Student: The target is invasion associated locus B, a bacterial protein from Rhodobacterales, and the sequence may be just one domain of it. Target sequence: MGLKSRLLALCLCLAAPAVAQAQDALWPVYVQDNPTRCWIVSTPTDTVASRDGQDVSDNISRDEVLLFVSFWPEDGRVGEISYTGGYQFAVGSTVSLVVGSLAVEMFTEGPMSWAGSPEDDARIIAAMRDGSEVVVTATSTRGTEVADTFNPQGFALAMDDAQVRCAP
The binder is a nanobody, a single antibody domain with three variable loops (CDR1 to CDR3). Starting binder sequence: QVQLQESGGGLVQAGGSLRLSCAGSGRMSSVLTMAWFRQAPGKEREFVSSILMASGSAVYRDSVKGRFTIARDNAANAVYLQMNSLKPEDTAVYYCAALLFPDLERYWGQGTQVTVSS

Structure prediction before any mutation:
């Protein structure tokens, strides 16, 4: 009974130690040396857009869309959240970042945005490590509201890798 | 510096298919994404699709989802755009672009014409 069950588990373990097919790496790590700098980045898994109350998701103009975490340990900057929507944000607007129960308004300049404090960066990162999806909503200079969804799968491992490779 | 060269454009009937290629040279190890943009006469250049070169994760403009597929070949420093079920409104010059880590500088190819006839 128990030996037969343990041997069946060991036979399954002969298959189980085999590396499962590689999961998609949704959060690749990029490293520069001299100076040391890391990025972990992802792209949206879903986008919806509206203008004047109409769905325009199939007709928006944008460049590449990225959510990323930056590490510049020589500058004491380790784990900064940034988002580009691939379009110019409306002047004076903020970007709304929601992850789990956390909502953060991000500052904007042109097509770029960032959280306003290291404390907000850390809270966003913790929620993403815990597996919460990120929804980022912003408004373009044309009045188009765009919501991008990012999948946190693999984020925790990418953060661990970047924190080692770009340690202070 | 990165140099990009597109190929595979041409004339095709509506409902047909084309495959665009973009070959890159130079500092390709610094490339974060490669992307396809297009510009129709009298219109602004618009995003079509991008791919993260390290992961293969792809993003599409909604109007091309299910019809276009972006693919990468890191060994060849290349990306491809398979365009199926082509429509006259897909008529444009298609540009390849590369976005580089860490400064997010963008480099452009010279473009390839795609013309879809009714």
């Amino acid at each position: 009974m128990g030996l037969k069950s343990r041997l069946l588990a060991l036979c399954l373990c002969l298959a189980a130690p085999a590396v499962a097919q590689a999961q998609d790496a949704l959060w690749p790590v990029y490293v520069q040396d001299n100076p040391t700098r890391c990025w972990i980045v992802s792209t949206p898994t879903d986008t919806v857009a509206s203008r004047d109350g109409q769905d325009v998701s199939d007709n928006i103009s944008r460049d590449e869309v990225l959510l990323f975490v930056s590490f510049w340990p020589e500058d004491g900057r380790v784990g900064e959240i940034s988002y580009t929507g691939g379009y110019q944000f409306a002047v004076g607007s903020t970007v709304s970042l929601v992850v789990g129960s956390l909502a953060v308004e991000m500052f904007t300049e042109g097509p770029m945005s960032w959280a306003g404090s290291p404390e907000d960066d850390a809270r966003i990162i913790a929620a993403m490590r815990d597996g919460s999806e990120v929804v980022v909503t912003a408004t373009s200079t044309r009045g188009t509201e765009v919501a991008d969804t990012f999948n946190p799968q693999g984020f925790a491992l990418a953060m661990d890798d970047a924190q080692v490779r770009c340690a202070p | 510096q990165v140099q990009l060269q597109e190929s595979g454009g041409g004339l095709v009937q509506a409902g047909g298919s084309l495959r665009l290629s973009c070959a890159g040279s130079g500092r390709m190890s610094s490339v974060l994404t490669m992307a396809w943009f297009r510009q129709a006469p009298g219109k602004e250049r618009e995003f079509v699709s991008s791919i993260l070169m390290a992961s293969g994760s792809a993003v599409y403009r909604d109007s091309v989802k299910g019809r276009f597929t972006i693919a990468r070949d890191n060994a060849a420093n290349a990306v491809y755009l398979q365009m199926n079920s082509l429509k006259p409104e897909d008529t444009a010059v298609y540009y390849c672009a590369a976005l580089l880590f860490p400064d997010l500088e963008r480099y452009w190819g010279q473009g390839t014409q795609v013309t879809v006839s009714s």
What does the site look like?

Tutor: Residues are numbered sequentially along each chain. The target's site centres on strands carrying Tyr30, Gln32, Arg37, Trp39, Val41, Leu66, Phe68 and Met112, a largely nonpolar and aromatic face. On one side is a loop with Ala25, Leu26 and Pro28; on another are the acidic residues Asp58, Asp63 and Glu64. All structures and binding outcomes here come from computer modelling, not from laboratory measurement, so whether any design really binds is unknown.

Student: The first step is Phe101Thr, in the binder's CDR3. What does Phe101 do beforehand?

Tutor: It lies against the target's Tyr30, Val31, Gln32 and Trp39. With Thr there, predicted binding is reduced, so the starting design remains the running best. The model can't place the variant reliably, so its new contacts are unknown. A likely reason is that Thr is smaller and more polar, a poorer partner for a nonpolar, aromatic surface.

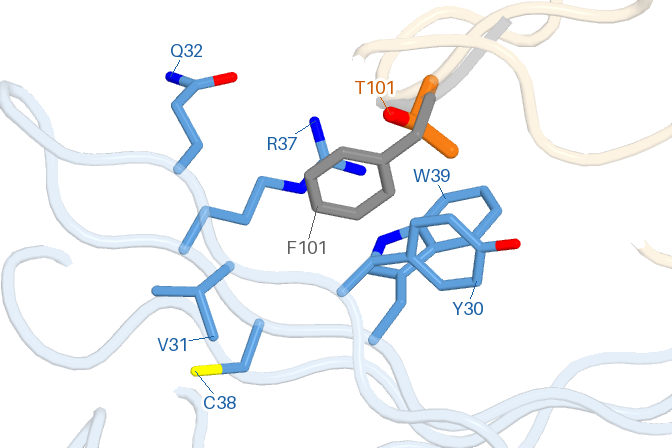
Phe101Thr laid onto the earlier design's pose, with the old side chain gray, the new one orange and target residues including Tyr30, Gln32 and Trp39 blue. Only one of the repeated predictions is pictured each time, with dashes for its possible hydrogen bonds; only those that persist from model to model count as bonds in the text.

Student: Next is Ser55Arg in CDR2. What is Ser55 touching?

Tutor: The target's Pro28. Predicted binding is strongly reduced, and the replacement is dropped. No dependable placement emerges for Arg55. Arg is far larger than Ser and charged, which probably suits a spot beside a proline badly.

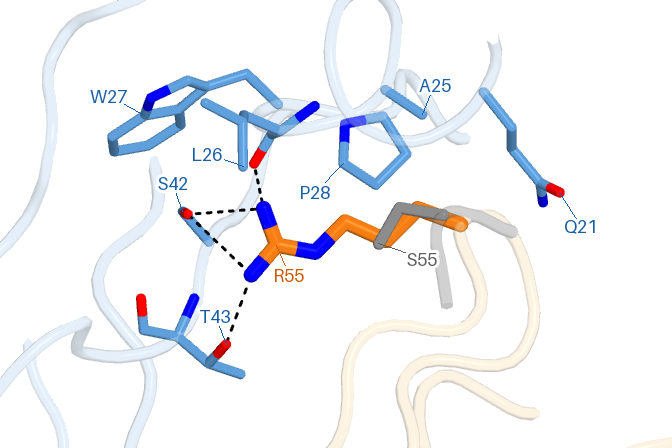
Ser55Arg beside the target's Ala25, Leu26 and Pro28.

Student: Then Leu99Lys, in CDR3. Leu99 rests on the target's Glu64, so Lys would bring a positive charge to a negative one. How does it do?

Tutor: Predicted binding drops by a large margin, and the running best keeps Leu99. The modelled position of Lys99 is too uncertain to show whether it ever pairs with Glu64. The contacts don't explain the result; it suggests only that opposite charge isn't enough here.

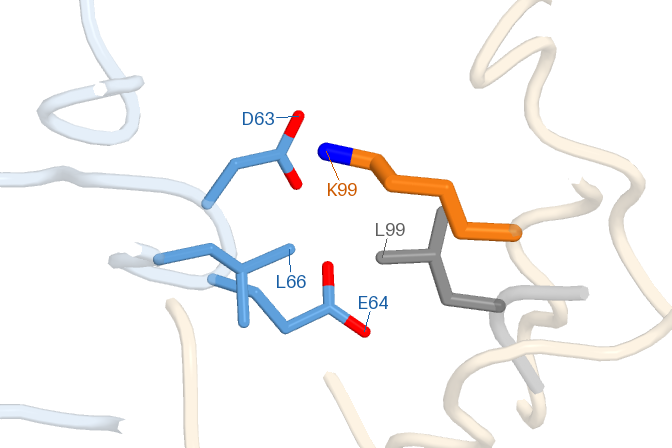
Leu99Lys near the target's Asp63, Glu64 and Leu66.

Student: Still in CDR3, the next replacement is Pro102Leu. What does the proline contact?

Tutor: It packs against the target's Arg37. For the Leu version, predicted binding is much reduced, so Pro102 stays. Where Leu102 would sit is unclear. Both residues are nonpolar, so polarity is an unlikely cause; the bulkier Leu may fit less well, though the contacts can't confirm it.

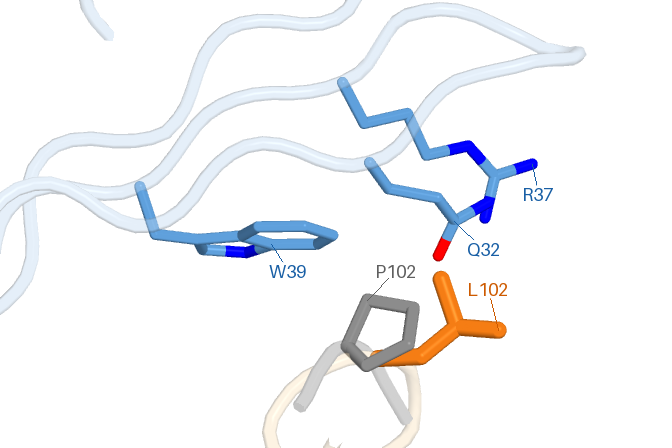
Pro102Leu near the target's Gln32, Arg37 and Trp39.

Student: Moving to CDR1, this step is Leu32Phe. What is Leu32's role?

Tutor: Its side chain packs on the target's Tyr30 and Val41, while its backbone hydrogen-bonds to Tyr30. The change to Phe leaves predicted binding strongly reduced, and Leu32 is retained. The model gives no trustworthy position for Phe32. The rigid aromatic ring may simply be too bulky for the space Leu occupies.

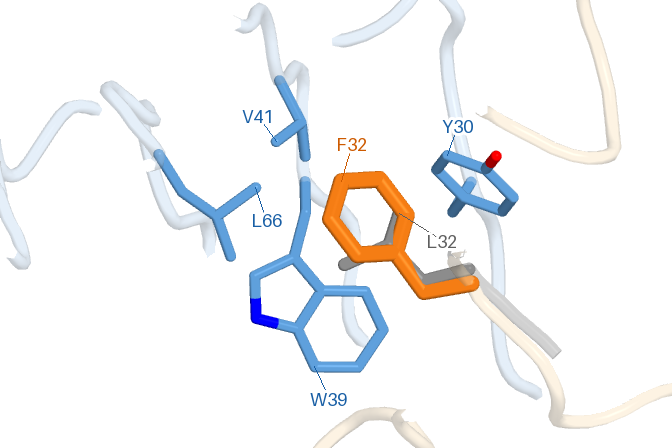
Leu32Phe near the target's Tyr30, Trp39 and Val41.

Student: Next door is Thr33Phe. What does Thr33 give the interface?

Tutor: A hydrogen bond to the target's Glu64, plus some packing against it. Predicted binding is greatly reduced with Phe, which isn't carried forward. Its contacts can't be read with confidence. Phe is much larger, and its side chain can't hydrogen-bond to the acid as Thr's can, so both size and polarity probably count against it.

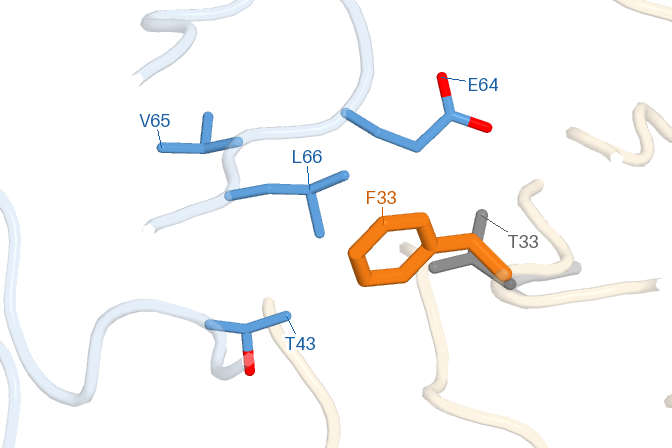
Thr33Phe laid onto the earlier design's pose, near the target's Thr43, Glu64 and Leu66.

Student: The following step is a small trim in CDR2, Leu52Val. What does Leu52 reach?

Tutor: It packs on the target's Pro28, Ser42 and Thr43. Even this modest replacement leaves predicted binding far lower, and the running best is unchanged. Val52 has no well-defined placement. Val is shorter, so it may fill the space between those residues less well.

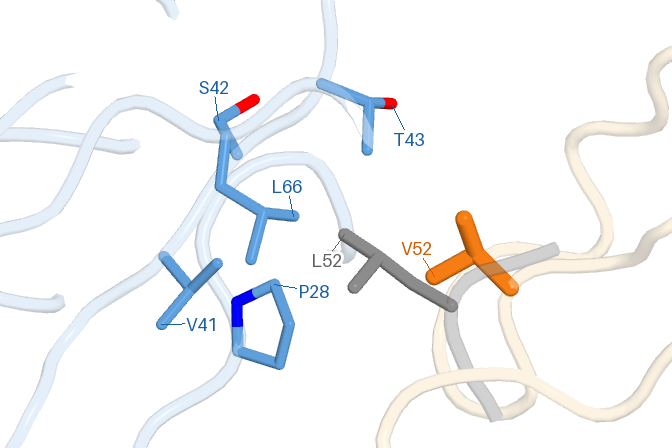
Leu52Val near the target's Pro28, Ser42 and Thr43.

Student: Back to position 32 with Leu32Trp. The old contacts are again Tyr30 and Val41, with the backbone hydrogen bond to Tyr30?

Tutor: Yes, since the running best is still the starting design. Predicted binding is reduced, though not as severely as with Phe, and Leu32 stays. Trp32's position is also uncertain. Excess aromatic bulk remains a plausible explanation, but it doesn't account for the larger Trp faring less badly than Phe.

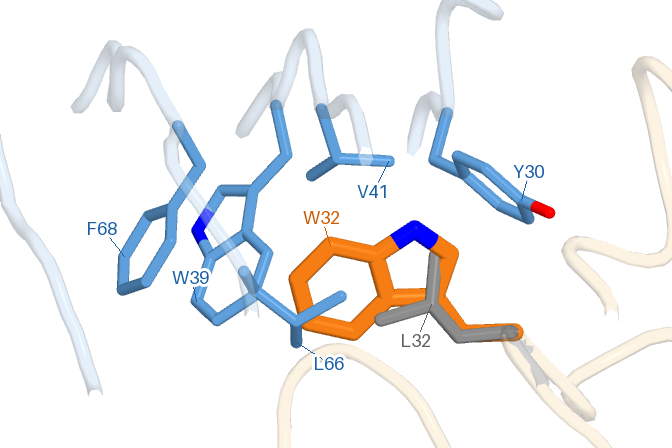
Leu32Trp laid onto the earlier design's pose, near the target's Tyr30, Trp39 and Phe68.

Student: Thr33Asn is next. Thr33 has its hydrogen bond and packing with Glu64, and Asn can hydrogen-bond too. Is that enough?

Tutor: Not according to the model: predicted binding is strongly reduced, and Thr33 is kept. Whether Asn33 makes the bond is unknown, because its placement isn't reliable. Asn is bulkier than Thr, so hydrogen-bonding ability may not make up for a poorer fit.

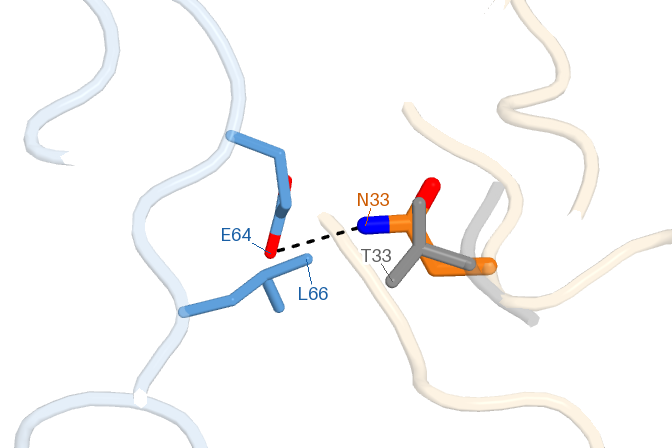
Thr33Asn near the target's Glu64 and Leu66.

Student: This step pairs two replacements, Leu32Tyr in CDR1 and Ser50Gly in CDR2. What do the old residues touch?

Tutor: Leu32 has the Tyr30 and Val41 contacts already described; Ser50 only grazes the target's Glu64. Together the replacements leave predicted binding reduced, and neither is carried forward. The new contacts can't be trusted. Tyr32 adds an aromatic ring, as Phe and Trp did, but the pair doesn't show which change is responsible.

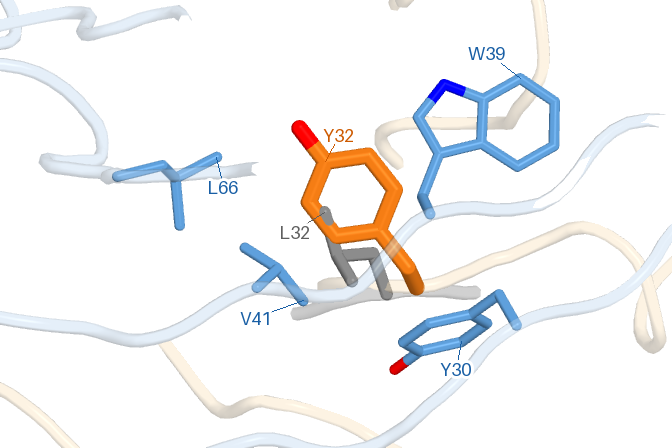
Leu32Tyr near the target's Tyr30, Trp39 and Val41.

Student: Now Ser57Pro, also in CDR2. Does Ser57 do much?

Tutor: Very little: it makes only marginal contact with the target's Ala25, Leu26 and Thr43. With Pro, predicted binding is greatly improved, and this design becomes the running best. Pro57 packs on Leu26, and neighbouring Gly56 gains a backbone-to-backbone hydrogen bond with Ala25, while Ser55 gives up its contact with Pro28. A nonpolar side chain probably suits Leu26 better than Ser's polar one.

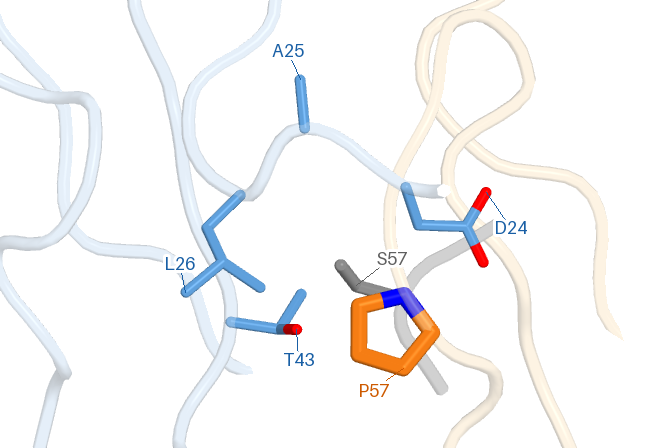
Ser57Pro beside the target's Ala25, Leu26 and Thr43.

Student: On that new background come Val31Met in CDR1 and Pro102Tyr in CDR3. What is there beforehand?

Tutor: Val31 makes slight contact with the target's Tyr30, and Pro102 packs on Gln32 and Arg37. Predicted binding is strongly reduced by the pair, so both are discarded. Met31 touches Tyr30 no more firmly. Tyr102 packs on Gln32 and Trp39 instead, and the binder's Arg45 gains a salt bridge with Asp63. In exchange, Leu32 loses Trp39, Ser55 loses Ala25 and Phe101 loses Gln32. The large Tyr may disturb its neighbours, but the two changes can't be separated.

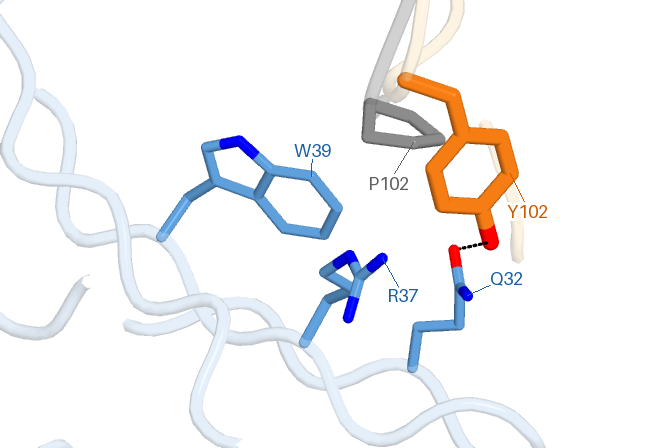
Pro102Tyr near the target's Gln32, Arg37 and Trp39.

Student: Position 101 returns with Phe101Leu. What does Phe101 contact in this running best?

Tutor: The target's Tyr30, Gln32, Arg37, Cys38 and Trp39. Replacing it with Leu leaves predicted binding greatly improved, and Leu101 joins the running best. Leu101 itself touches less, only Tyr30 and Trp39, but the binder's Leu32 and Leu104 now both reach Phe68. Some contacts go: Leu32 with Trp39, Leu99 with Glu64, and Pro102 with Gln32. Unlike Thr, Leu stays nonpolar, and its smaller size may let its neighbours settle better.

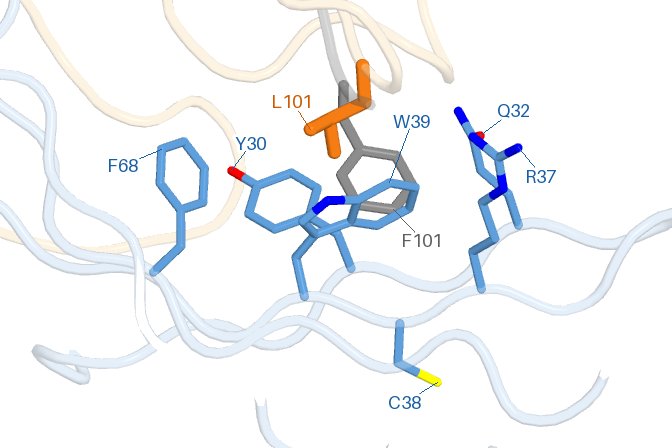
Phe101Leu near the target's Tyr30, Trp39 and Phe68.

Student: The next step is Gly56Leu in CDR2. Gly56 holds that backbone hydrogen bond with Ala25, right?

Tutor: Right. Predicted binding is strongly reduced with Leu, so Gly56 remains. Leu56 packs on Ala25, but the backbone bond is gone, as is a salt bridge between the binder's Arg72 and the target's Asp24. A new hydrogen bond from Met53's backbone to Tyr30 doesn't compensate. Leu's added bulk probably prevents the close backbone approach that Gly allows.

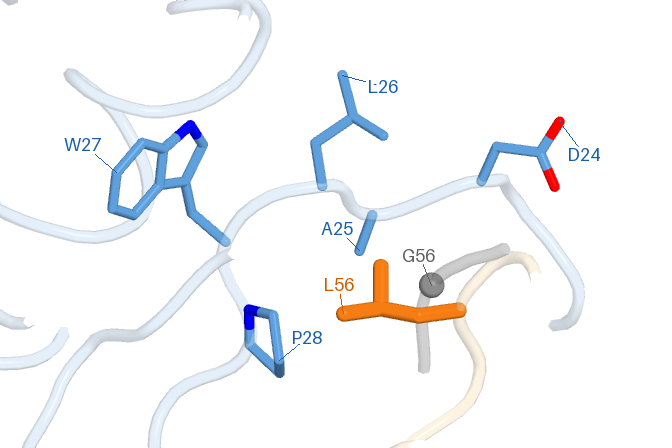
Gly56Leu near the target's Asp24, Ala25 and Leu26.

Student: Two charge changes come together now: Ser50Arg in CDR2 and Arg106Glu in CDR3. What do the originals do?

Tutor: Ser50 only skims Glu64. Arg106 packs on Asp63 and forms salt bridges with both Asp63 and Glu64. The double replacement leaves predicted binding much reduced, and the running best keeps both originals. No reliable new contacts can be described. Glu106 would put a negative charge near two acids, a likely source of repulsion, but Ser50Arg came along with it, so the blame can't be assigned.

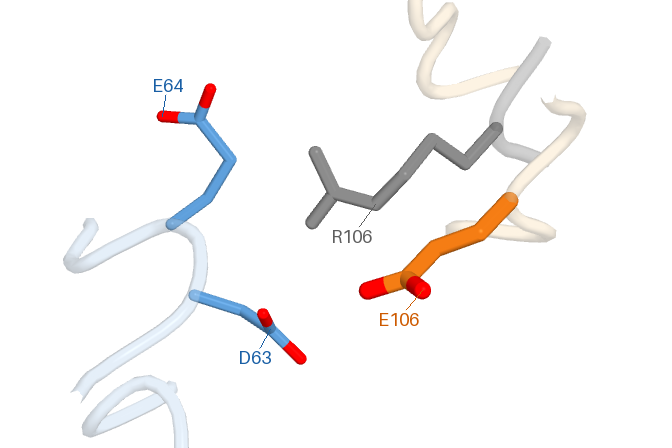
Arg106Glu near the target's Asp63 and Glu64.

Student: Another pair follows: Thr33Ser in CDR1 and Ala58Gly in CDR2. What are the old contacts?

Tutor: Thr33 hydrogen-bonds to Glu64 and packs on it; Ala58 has no lasting contact with the target. Predicted binding is improved, a clear gain though smaller than the previous two, and both replacements enter the running best. Ser33 keeps the hydrogen bond but not the packing, and Gly58 still contacts nothing steadily. Elsewhere, Met53's backbone bonds to Tyr30 and Leu99 packs on Glu64 again. Ser is smaller than Thr yet keeps the hydroxyl, which fits the result, but the gain can't be credited to either change alone.

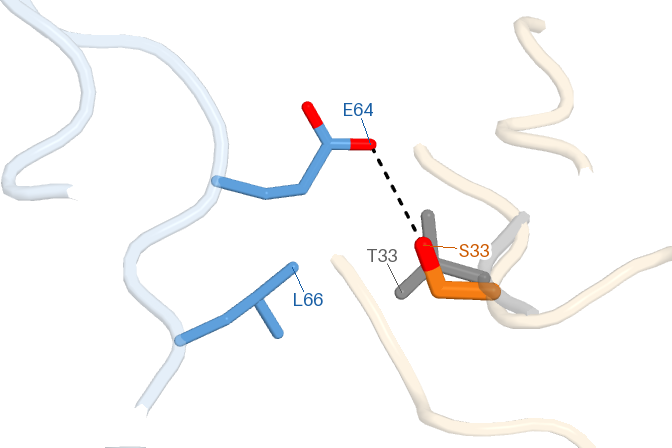
Thr33Ser near the target's Glu64 and Leu66.

Student: Next are Ser55Asn in CDR2 and Leu99Gly in CDR3. What would be given up?

Tutor: Ser55's side chain now hydrogen-bonds to the backbone of Ala25 and packs on that residue, while Leu99 packs on Glu64. Predicted binding is strongly reduced, and neither replacement is kept. The modelled interface is too uncertain to read. Gly99 has no side chain to pack with, and Asn55 is larger than Ser; either could contribute, and the pair doesn't separate them.

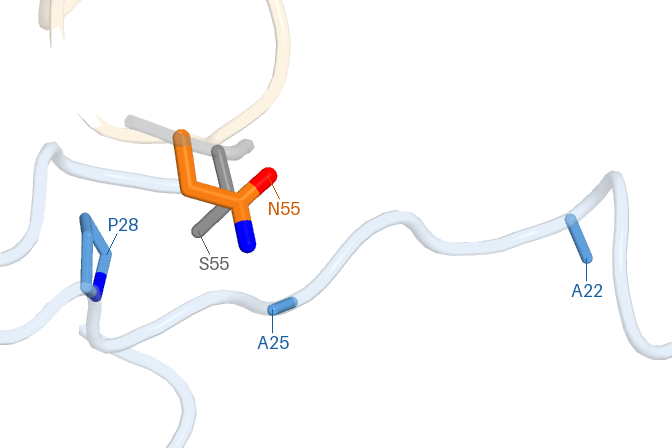
Ser55Asn near the target's Ala22, Ala25 and Pro28.

Student: Gly56Leu is tried again, this time on the newer running best. Does Gly56 still have its backbone hydrogen bond with Ala25?

Tutor: It does. Once more predicted binding is strongly reduced, and Gly56 stays. This time Leu56 finds no steady contact at all, and nearby Ser55 loses its packing on Ala25 and Pro57 its packing on Leu26. Excess bulk at this close point again seems the likeliest cause.

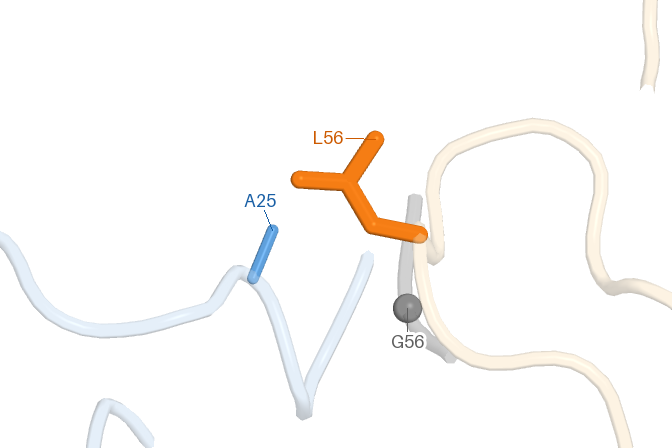
Gly56Leu on the later design, near the target's Ala25.

Student: So which design is the overall best?

Tutor: The one carrying Ser57Pro, Phe101Leu, Thr33Ser and Ala58Gly. Its predicted binding is greatly improved over the start, and its modelled interface is confident. Final binder sequence: QVQLQESGGGLVQAGGSLRLSCAGSGRMSSVLSMAWFRQAPGKEREFVSSILMASGPGVYRDSVKGRFTIARDNAANAVYLQMNSLKPEDTAVYYCAALLLPDLERYWGQGTQVTVSS

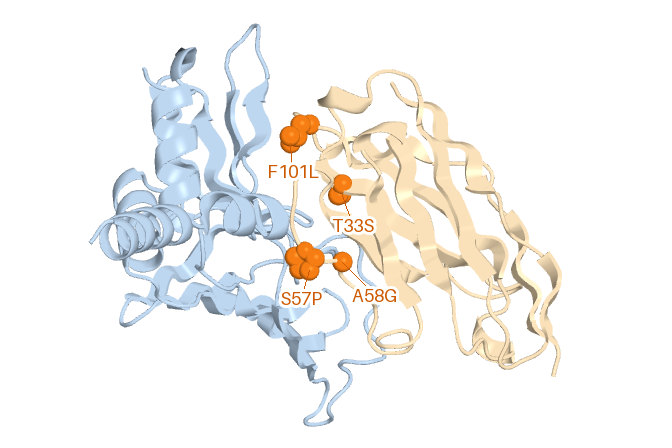
The whole final complex, with the target pale blue, the binder pale orange and the side chains that differ from the start shown as orange spheres.

Student: What, then, does this target want from a binder?

Tutor: The predictions favor a medium-sized nonpolar core. Leu at 32, 101 and 104 meets Tyr30, Trp39, Phe68 and Met112. At 101, Leu is preferred to Phe, and Thr does worse than Phe; at 32, aromatic rings are best avoided, though Tyr was tested only alongside another change. Leu52 should keep its full length against Pro28, Val41 and Thr43.

Along the Ala25 to Pro28 loop, CDR2 should stay compact: a small Ser at 55, Gly at 56 for the backbone hydrogen bond, and Pro at 57 against Leu26. Arg at 55 and Leu at 56 are disfavored.

Near the acids, a small hydroxyl residue at 33 suits Glu64 better than Phe or Asn; Ser looks good, but its share of the gain is unproven. Arg106 pairs with Asp63 and Glu64, so a positive charge makes sense there, although its reversal was never tested alone. Yet charge isn't a universal answer: Leu99 beside Glu64 is favored over Lys. Finally, Pro102 is best left alone, since Leu is disfavored there and Tyr fared badly in a pair.